A nanobody against a DUF2283 domain protein

The target is a DUF2283 domain-containing protein from Methanobacteriaceae. Its site is a surface of strands and loops, rich in acidic side chains, with aromatic and aliphatic residues among them.

Target sequence: MTITNSIEWEYDINGDSMFINEMEPYEYKESIEITDDIILDLDVNNKVVALEILDVSEVFGIEKKYIEQYLESIEADIITTDKLISIKALFTFSLDDESVPKVLDETTENDMGLLIPKTHLTTPAYAK

Starting nanobody: QVQLVEYGGGSVQAGGYLRLSCVASGSTLNIHRMGWYRQAPGKERELVASILSSGSAKYADSVKGRFTISRDNAKNTVYLQMNSLKPEDTAVYYCAAYVRGYGFITYWGQGTQVTVSS

Predicted complex (target, then binder):
């Protein structure tokens, strides 16, 4: 069973970081580092409620000044087994009237054996 | 509320070193990421280094190999060891704490001056 959450995002150009969080209020519990650049936040029920990306311009190969202006949508799937935590995310940028996809596809070990519901994060439909 | 106080700023000659520290206090328990920014006159504030509660650290290219960020989670304190200082490192250095809850809030210290003379 997949939990689907609408998200909002904010880009900090000075820190080159992006924070993406569920729009509905939640009670933060802890973070999981998928990579040095990708951090997930869990709520008190082990539900994925936020995603943080560091070094955003390097991760996407897009200059900092264009990231906030051109990012149109985010979709992410978080899938967990007893051994692995995986994130597959699609960031869609509108550059020169072209839709430019940027994909994050990362997996780390589930060392703690966390029971995280399968989760789909998406920017609100109104944005389309 | 989180309050940040920086220590250790000052004046040194090029090639010297300084160690900054920043103590976070208040009701916040979950400071997942802390960092140091700097701002020179007439320039934008820029990230110098940041560090996660795990100890994972990131650095601006201009300071890699010369600066080291570290933290003491029990004391909510972040440190910046600045070695091989150059005149271009002259700036006001600001401590930042990224507090998670619903969304996140960034708290800033008032800054400490670092001056590196030739």

Numbering is sequential along each chain and follows no antibody scheme. The structures are predicted and every outcome is computed from them; nothing has been measured. Each mutant is compared with the parent sequence, the best design up to that point.

We begin with S to T at position 54 and S to N at position 56 in CDR2, plus R to Y at position 100 in CDR3. This mutant scores below the parent sequence. N56 still hydrogen bonds to target D36, but T54 loses the serine's bond to target E33. R100 lay against target Y28 and formed salt bridges with D41 and E52, whereas the neutral tyrosine meets target S31 and I39 and hydrogen bonds to E33. The pose shifts, and binder R33 trades target E52 for D55. Lost charge pairing is a plausible cause, though no substitution is isolated.

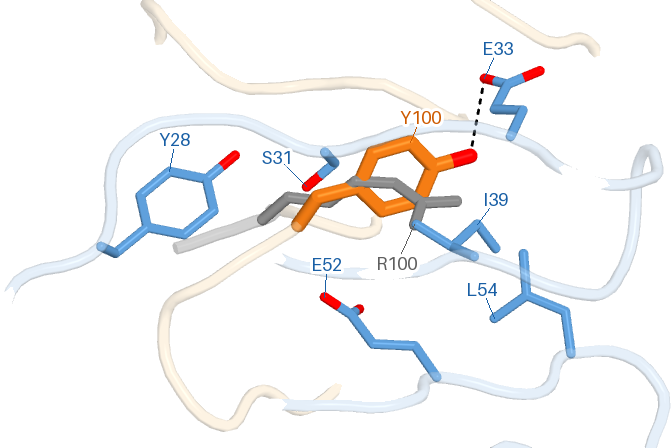
R to Y at position 100 near target Y28, E33 and E52, with the old binder laid onto the new pose (old side chain gray, new orange, target blue). In every panel, a dashed line is a polar contact in that particular model; the text goes by what most predictions agree on, which may be fewer bonds.

Next, R to Y at position 100 is combined with L to I at position 52 and K to Y at position 58. The result scores far below the parent sequence and cannot be placed reliably on the target. In the parent, L52 rests on target E33 and I39, and K58 forms salt bridges with target D37 and D55. Removing two positive charges that face acidic residues is probably costly.

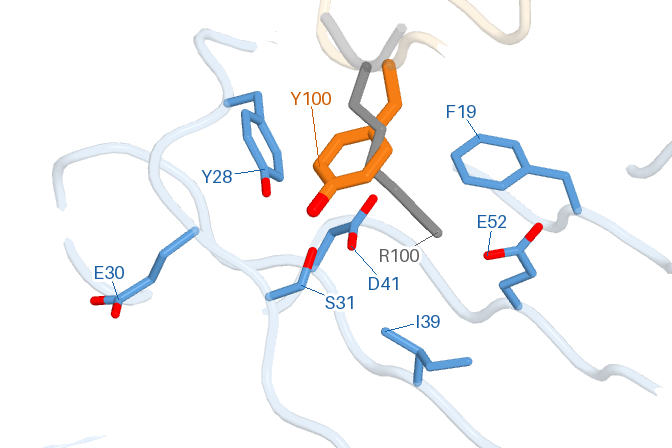
R to Y at position 100, laid onto the earlier pose near target Y28, D41 and E52.

On its own, S to Y at position 56 scores below the parent sequence. Serine hydrogen bonds to target D36, while tyrosine only leans against it. A carboxylate seems better served here by a small hydrogen bond donor than by a ring.

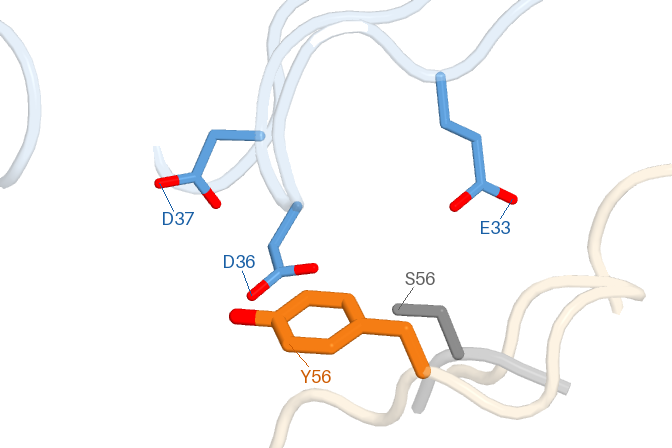
S to Y at position 56, with target E33, D36 and D37.

A mutant with N to S at position 30, G to S at position 101 and G to I at position 103 scores far below the parent sequence. Its placement is too uncertain to give contacts. Previously, N30 in CDR1 lay against target Y28, G101 grazed target Y26 and Y28, and G103 made a backbone hydrogen bond to Y26. Glycine permits tight turns and close approach, so added side chains may disturb CDR3.

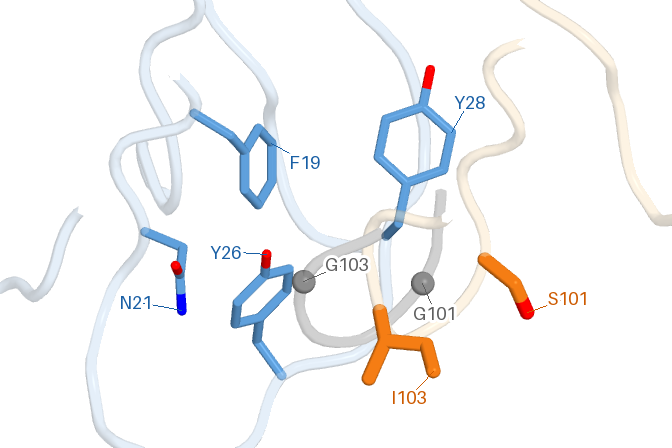
G to S at position 101 and G to I at position 103, with target F19, N21, Y26 and Y28.

Now take H to N at position 32, I to T at position 105 and T to E at position 106. This mutant scores above the parent sequence, and all three substitutions are carried forward. In CDR1, histidine sat against target S31 and I39, whereas asparagine only brushes S31. Position 105 has no persistent contact before or after, and E106 brings a negative charge near target D12, which would ordinarily repel it. These contacts do not explain the gain.

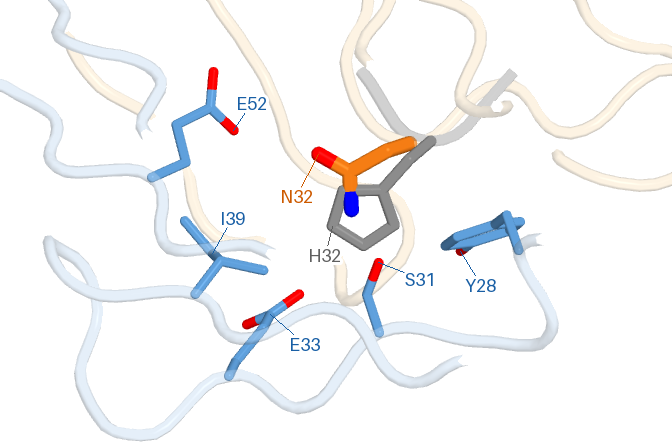
H to N at position 32, with target S31, E33 and I39.

With G to L at position 101, the design scores below the new parent sequence. Leucine touches target Y26 and Y28 as lightly as glycine did, and neighboring binder R100 loses a contact with target F19. The bulk appears to unsettle the loop without adding useful packing.

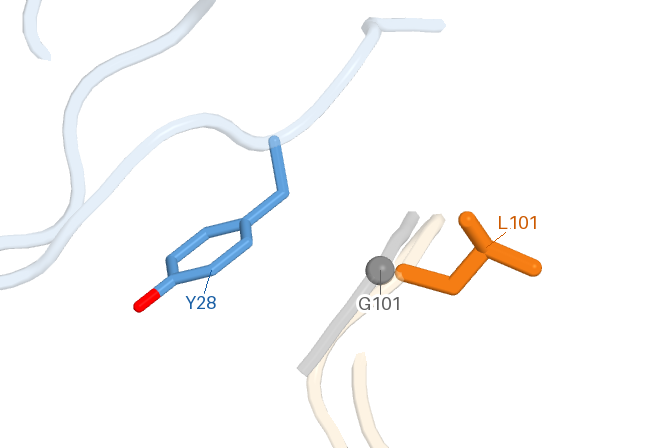
G to L at position 101, beside target Y28.

N to Q at position 32 scores above the parent sequence and is kept. Glutamine carries the same amide one carbon farther out, extending a faint contact with target S31 to Y28, E33 and I39 as well. The extra reach may help, although all these contacts are light.

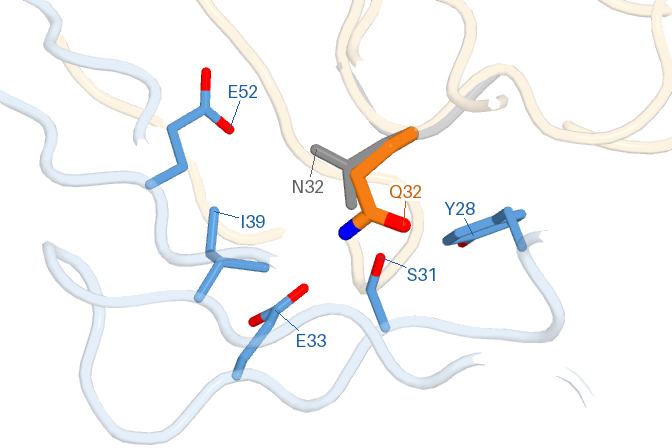
N to Q at position 32, with target Y28, S31, E33 and I39.

L to A at position 52 gives a mutant that scores far below the parent sequence, with no dependable pose. Leucine covers target E33 and I39, both on strands. A methyl group probably cannot fill that space, and this single substitution shows how much the predicted complex depends on the position.

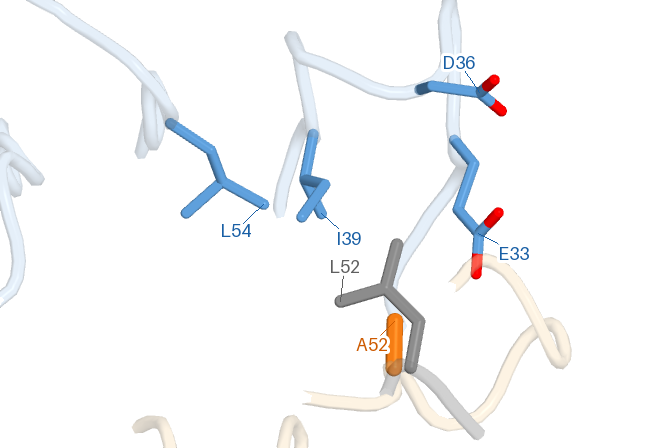
L to A at position 52, laid onto the earlier pose near target E33 and I39.

Together, K to L at position 58, G to W at position 101 and E to N at position 106 score far below the parent sequence. No trustworthy pose emerges. Leucine cannot replace the lysine's salt bridges, and tryptophan adds bulk where glycine only skimmed the target. Any relief from removing the negative charge near target D12 is evidently outweighed.

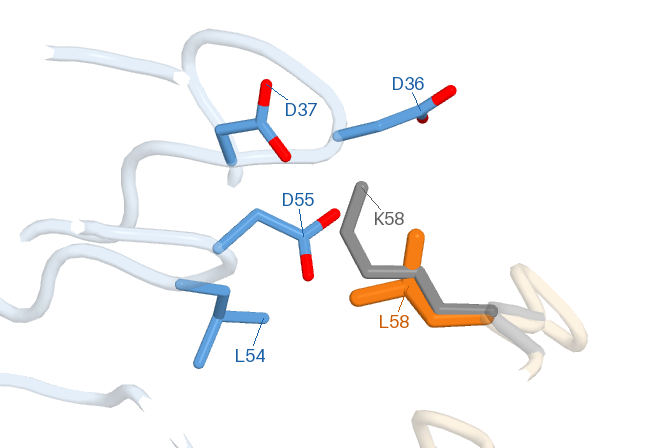
K to L at position 58, laid onto the earlier pose near target D37 and D55.

Consider R to E at position 33, L to F at position 52 and S to D at position 54. This mutant scores far below the parent sequence, and its position on the target is unresolved. R33 formed a salt bridge with target E52 and touched target L54, while S54 hydrogen bonded to target E33. Both new carboxylates would face glutamates, so repulsion is a likely cause, though the phenylalanine may also fit poorly.

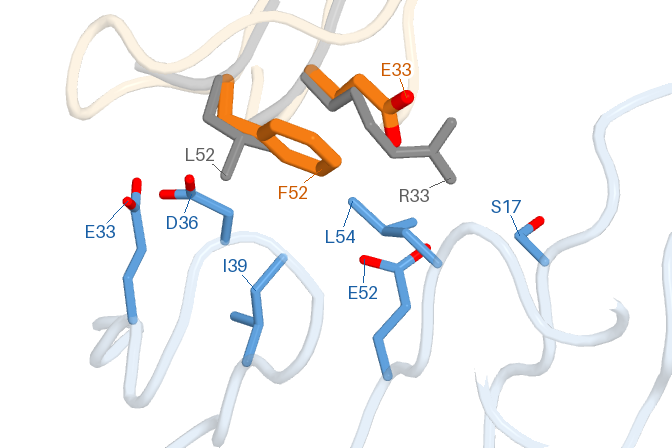
L to F at position 52 and R to E at position 33, laid onto the earlier pose near target E33, I39, E52 and L54.

Y to N at position 102 scores about level with the parent sequence, which keeps its tyrosine. That residue lies along the target loop from M23 to Y26 and hydrogen bonds to the M23 backbone. Asparagine retains the P25 contact and bonds to the Y26 backbone instead. One backbone bond may stand in for the other, leaving the ring dispensable.

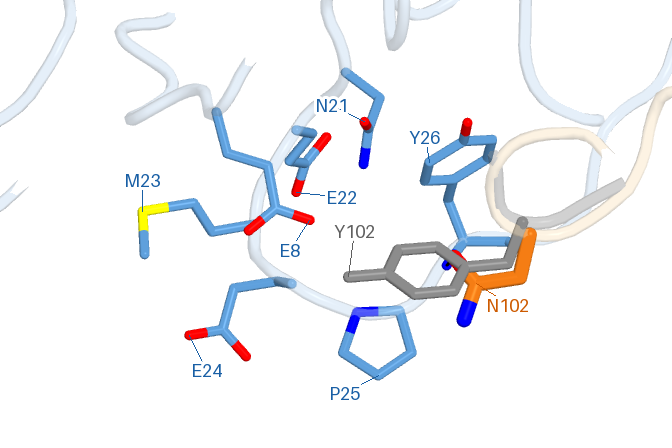
Y to N at position 102, with target M23, E24, P25 and Y26.

Made alone, K to N at position 58 scores far below the parent sequence and leaves no convincing pose. Lysine reaches among target D36, D37, L54 and D55, pairing its charge with D37 and D55. Asparagine is polar but short and neutral. Every mutant that replaces this lysine fares similarly, which suggests a need for a long, positive side chain.

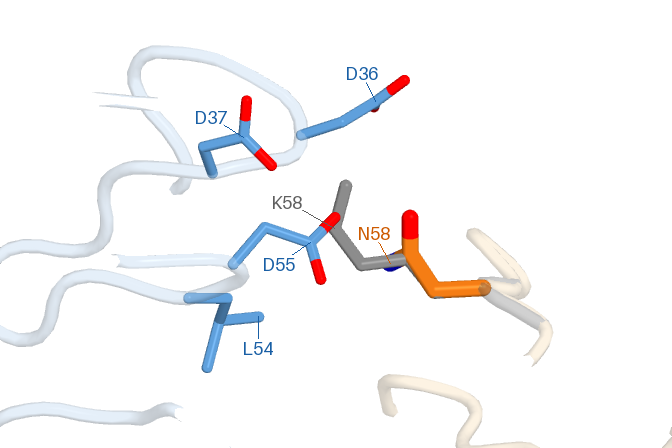
K to N at position 58, laid onto the earlier pose near target D36, D37, L54 and D55.

The mutant with S to Y at position 54 scores below the parent sequence. The serine's hydrogen bond to target E33 gives way to simple packing, and a new bond from binder Q32 to target S31 apparently fails to compensate. As at position 56, a small hydroxyl side chain seems to suit the nearby acid better.

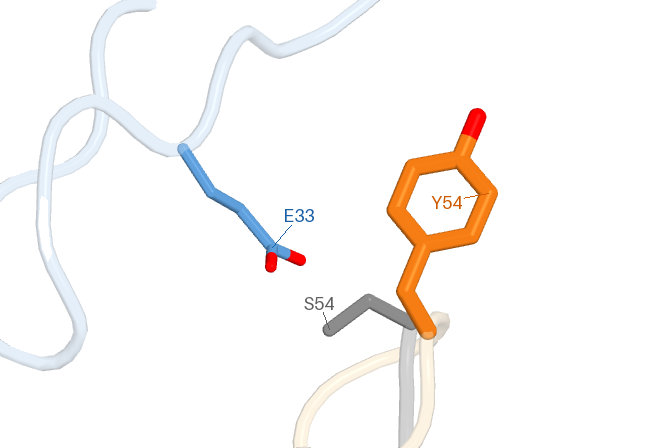
S to Y at position 54, beside target E33.

F to I at position 104 scores above the parent sequence and is carried forward. Both side chains rest against target F19, so the contacts alone do not explain the difference. The smaller, branched residue may fit that ring more comfortably.

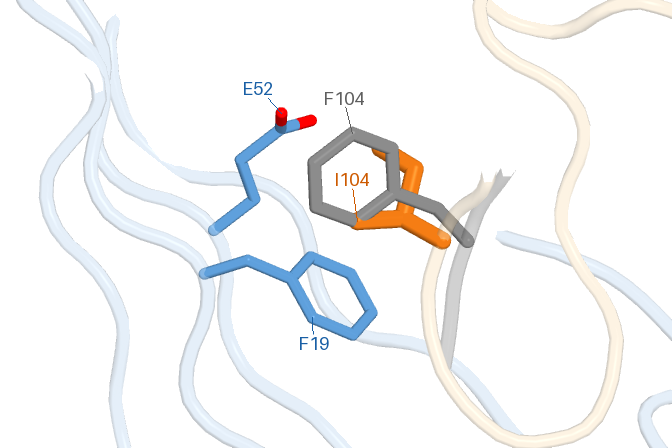
F to I at position 104, with target F19 and E52.

Combining G to I at position 101, G to L at position 103 and I to H at position 104 yields a mutant that scores far below the parent sequence. I101 only grazes target Y28, and H104 still meets target F19. L103 lies against target N21 and Y26 but loses the glycine's backbone hydrogen bond. Binder Y102 also lets go of target M23, and binder Q32 stops packing against target S31. These wider losses suggest that CDR3 no longer sits as it did.

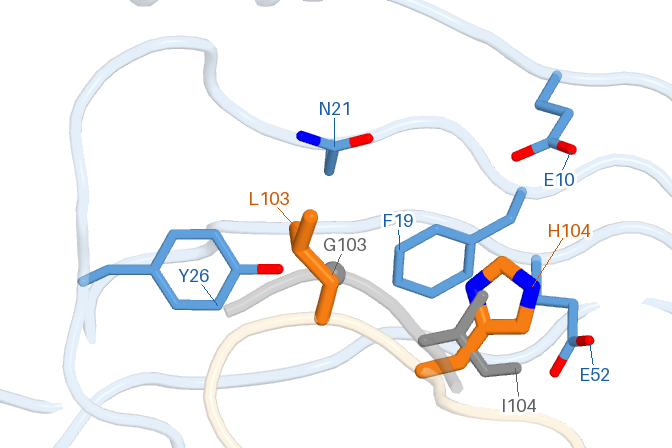
G to L at position 103 and I to H at position 104, with target F19, N21 and Y26.

The best design overall carries H to Q at position 32, F to I at position 104, I to T at position 105 and T to E at position 106. It scores far above the starting nanobody. In its confidently predicted interface, Q32 rests on target S31 and hydrogen bonds to target E33.

Final nanobody: QVQLVEYGGGSVQAGGYLRLSCVASGSTLNIQRMGWYRQAPGKERELVASILSSGSAKYADSVKGRFTISRDNAKNTVYLQMNSLKPEDTAVYYCAAYVRGYGITEYWGQGTQVTVSS

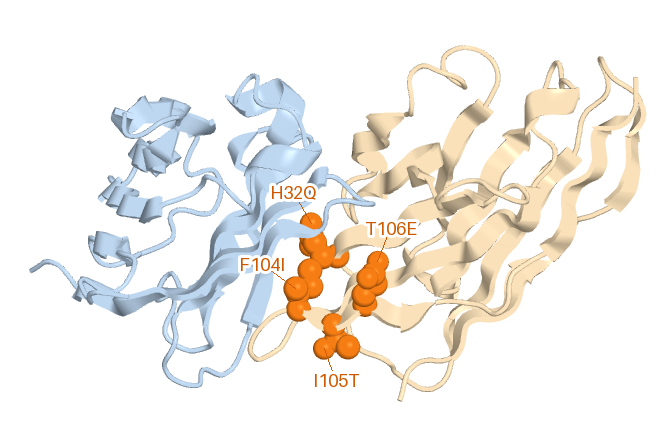
The whole final complex, with the target pale blue, the binder pale orange and the side chains that differ from the start as orange spheres.

For this target, the predictions favor positive side chains facing its acids: K58 at target D37 and D55, R33 at target E52, and R100 at target D41 and E52, though only K58 is tested alone. They favor hydrophobic packing from L52 on target I39 and from I104 on target F19. Polar side chains do well elsewhere, with serines at positions 54 and 56 bonding to target E33 and D36, and glutamine at position 32. Position 102 accepts tyrosine or asparagine, each bonding to the target backbone. The changes to avoid, by these predictions, are removing the positive charges, putting acids at binder positions 33 and 54, shrinking L52, replacing either serine with tyrosine, and adding bulk at G101 or, probably, G103.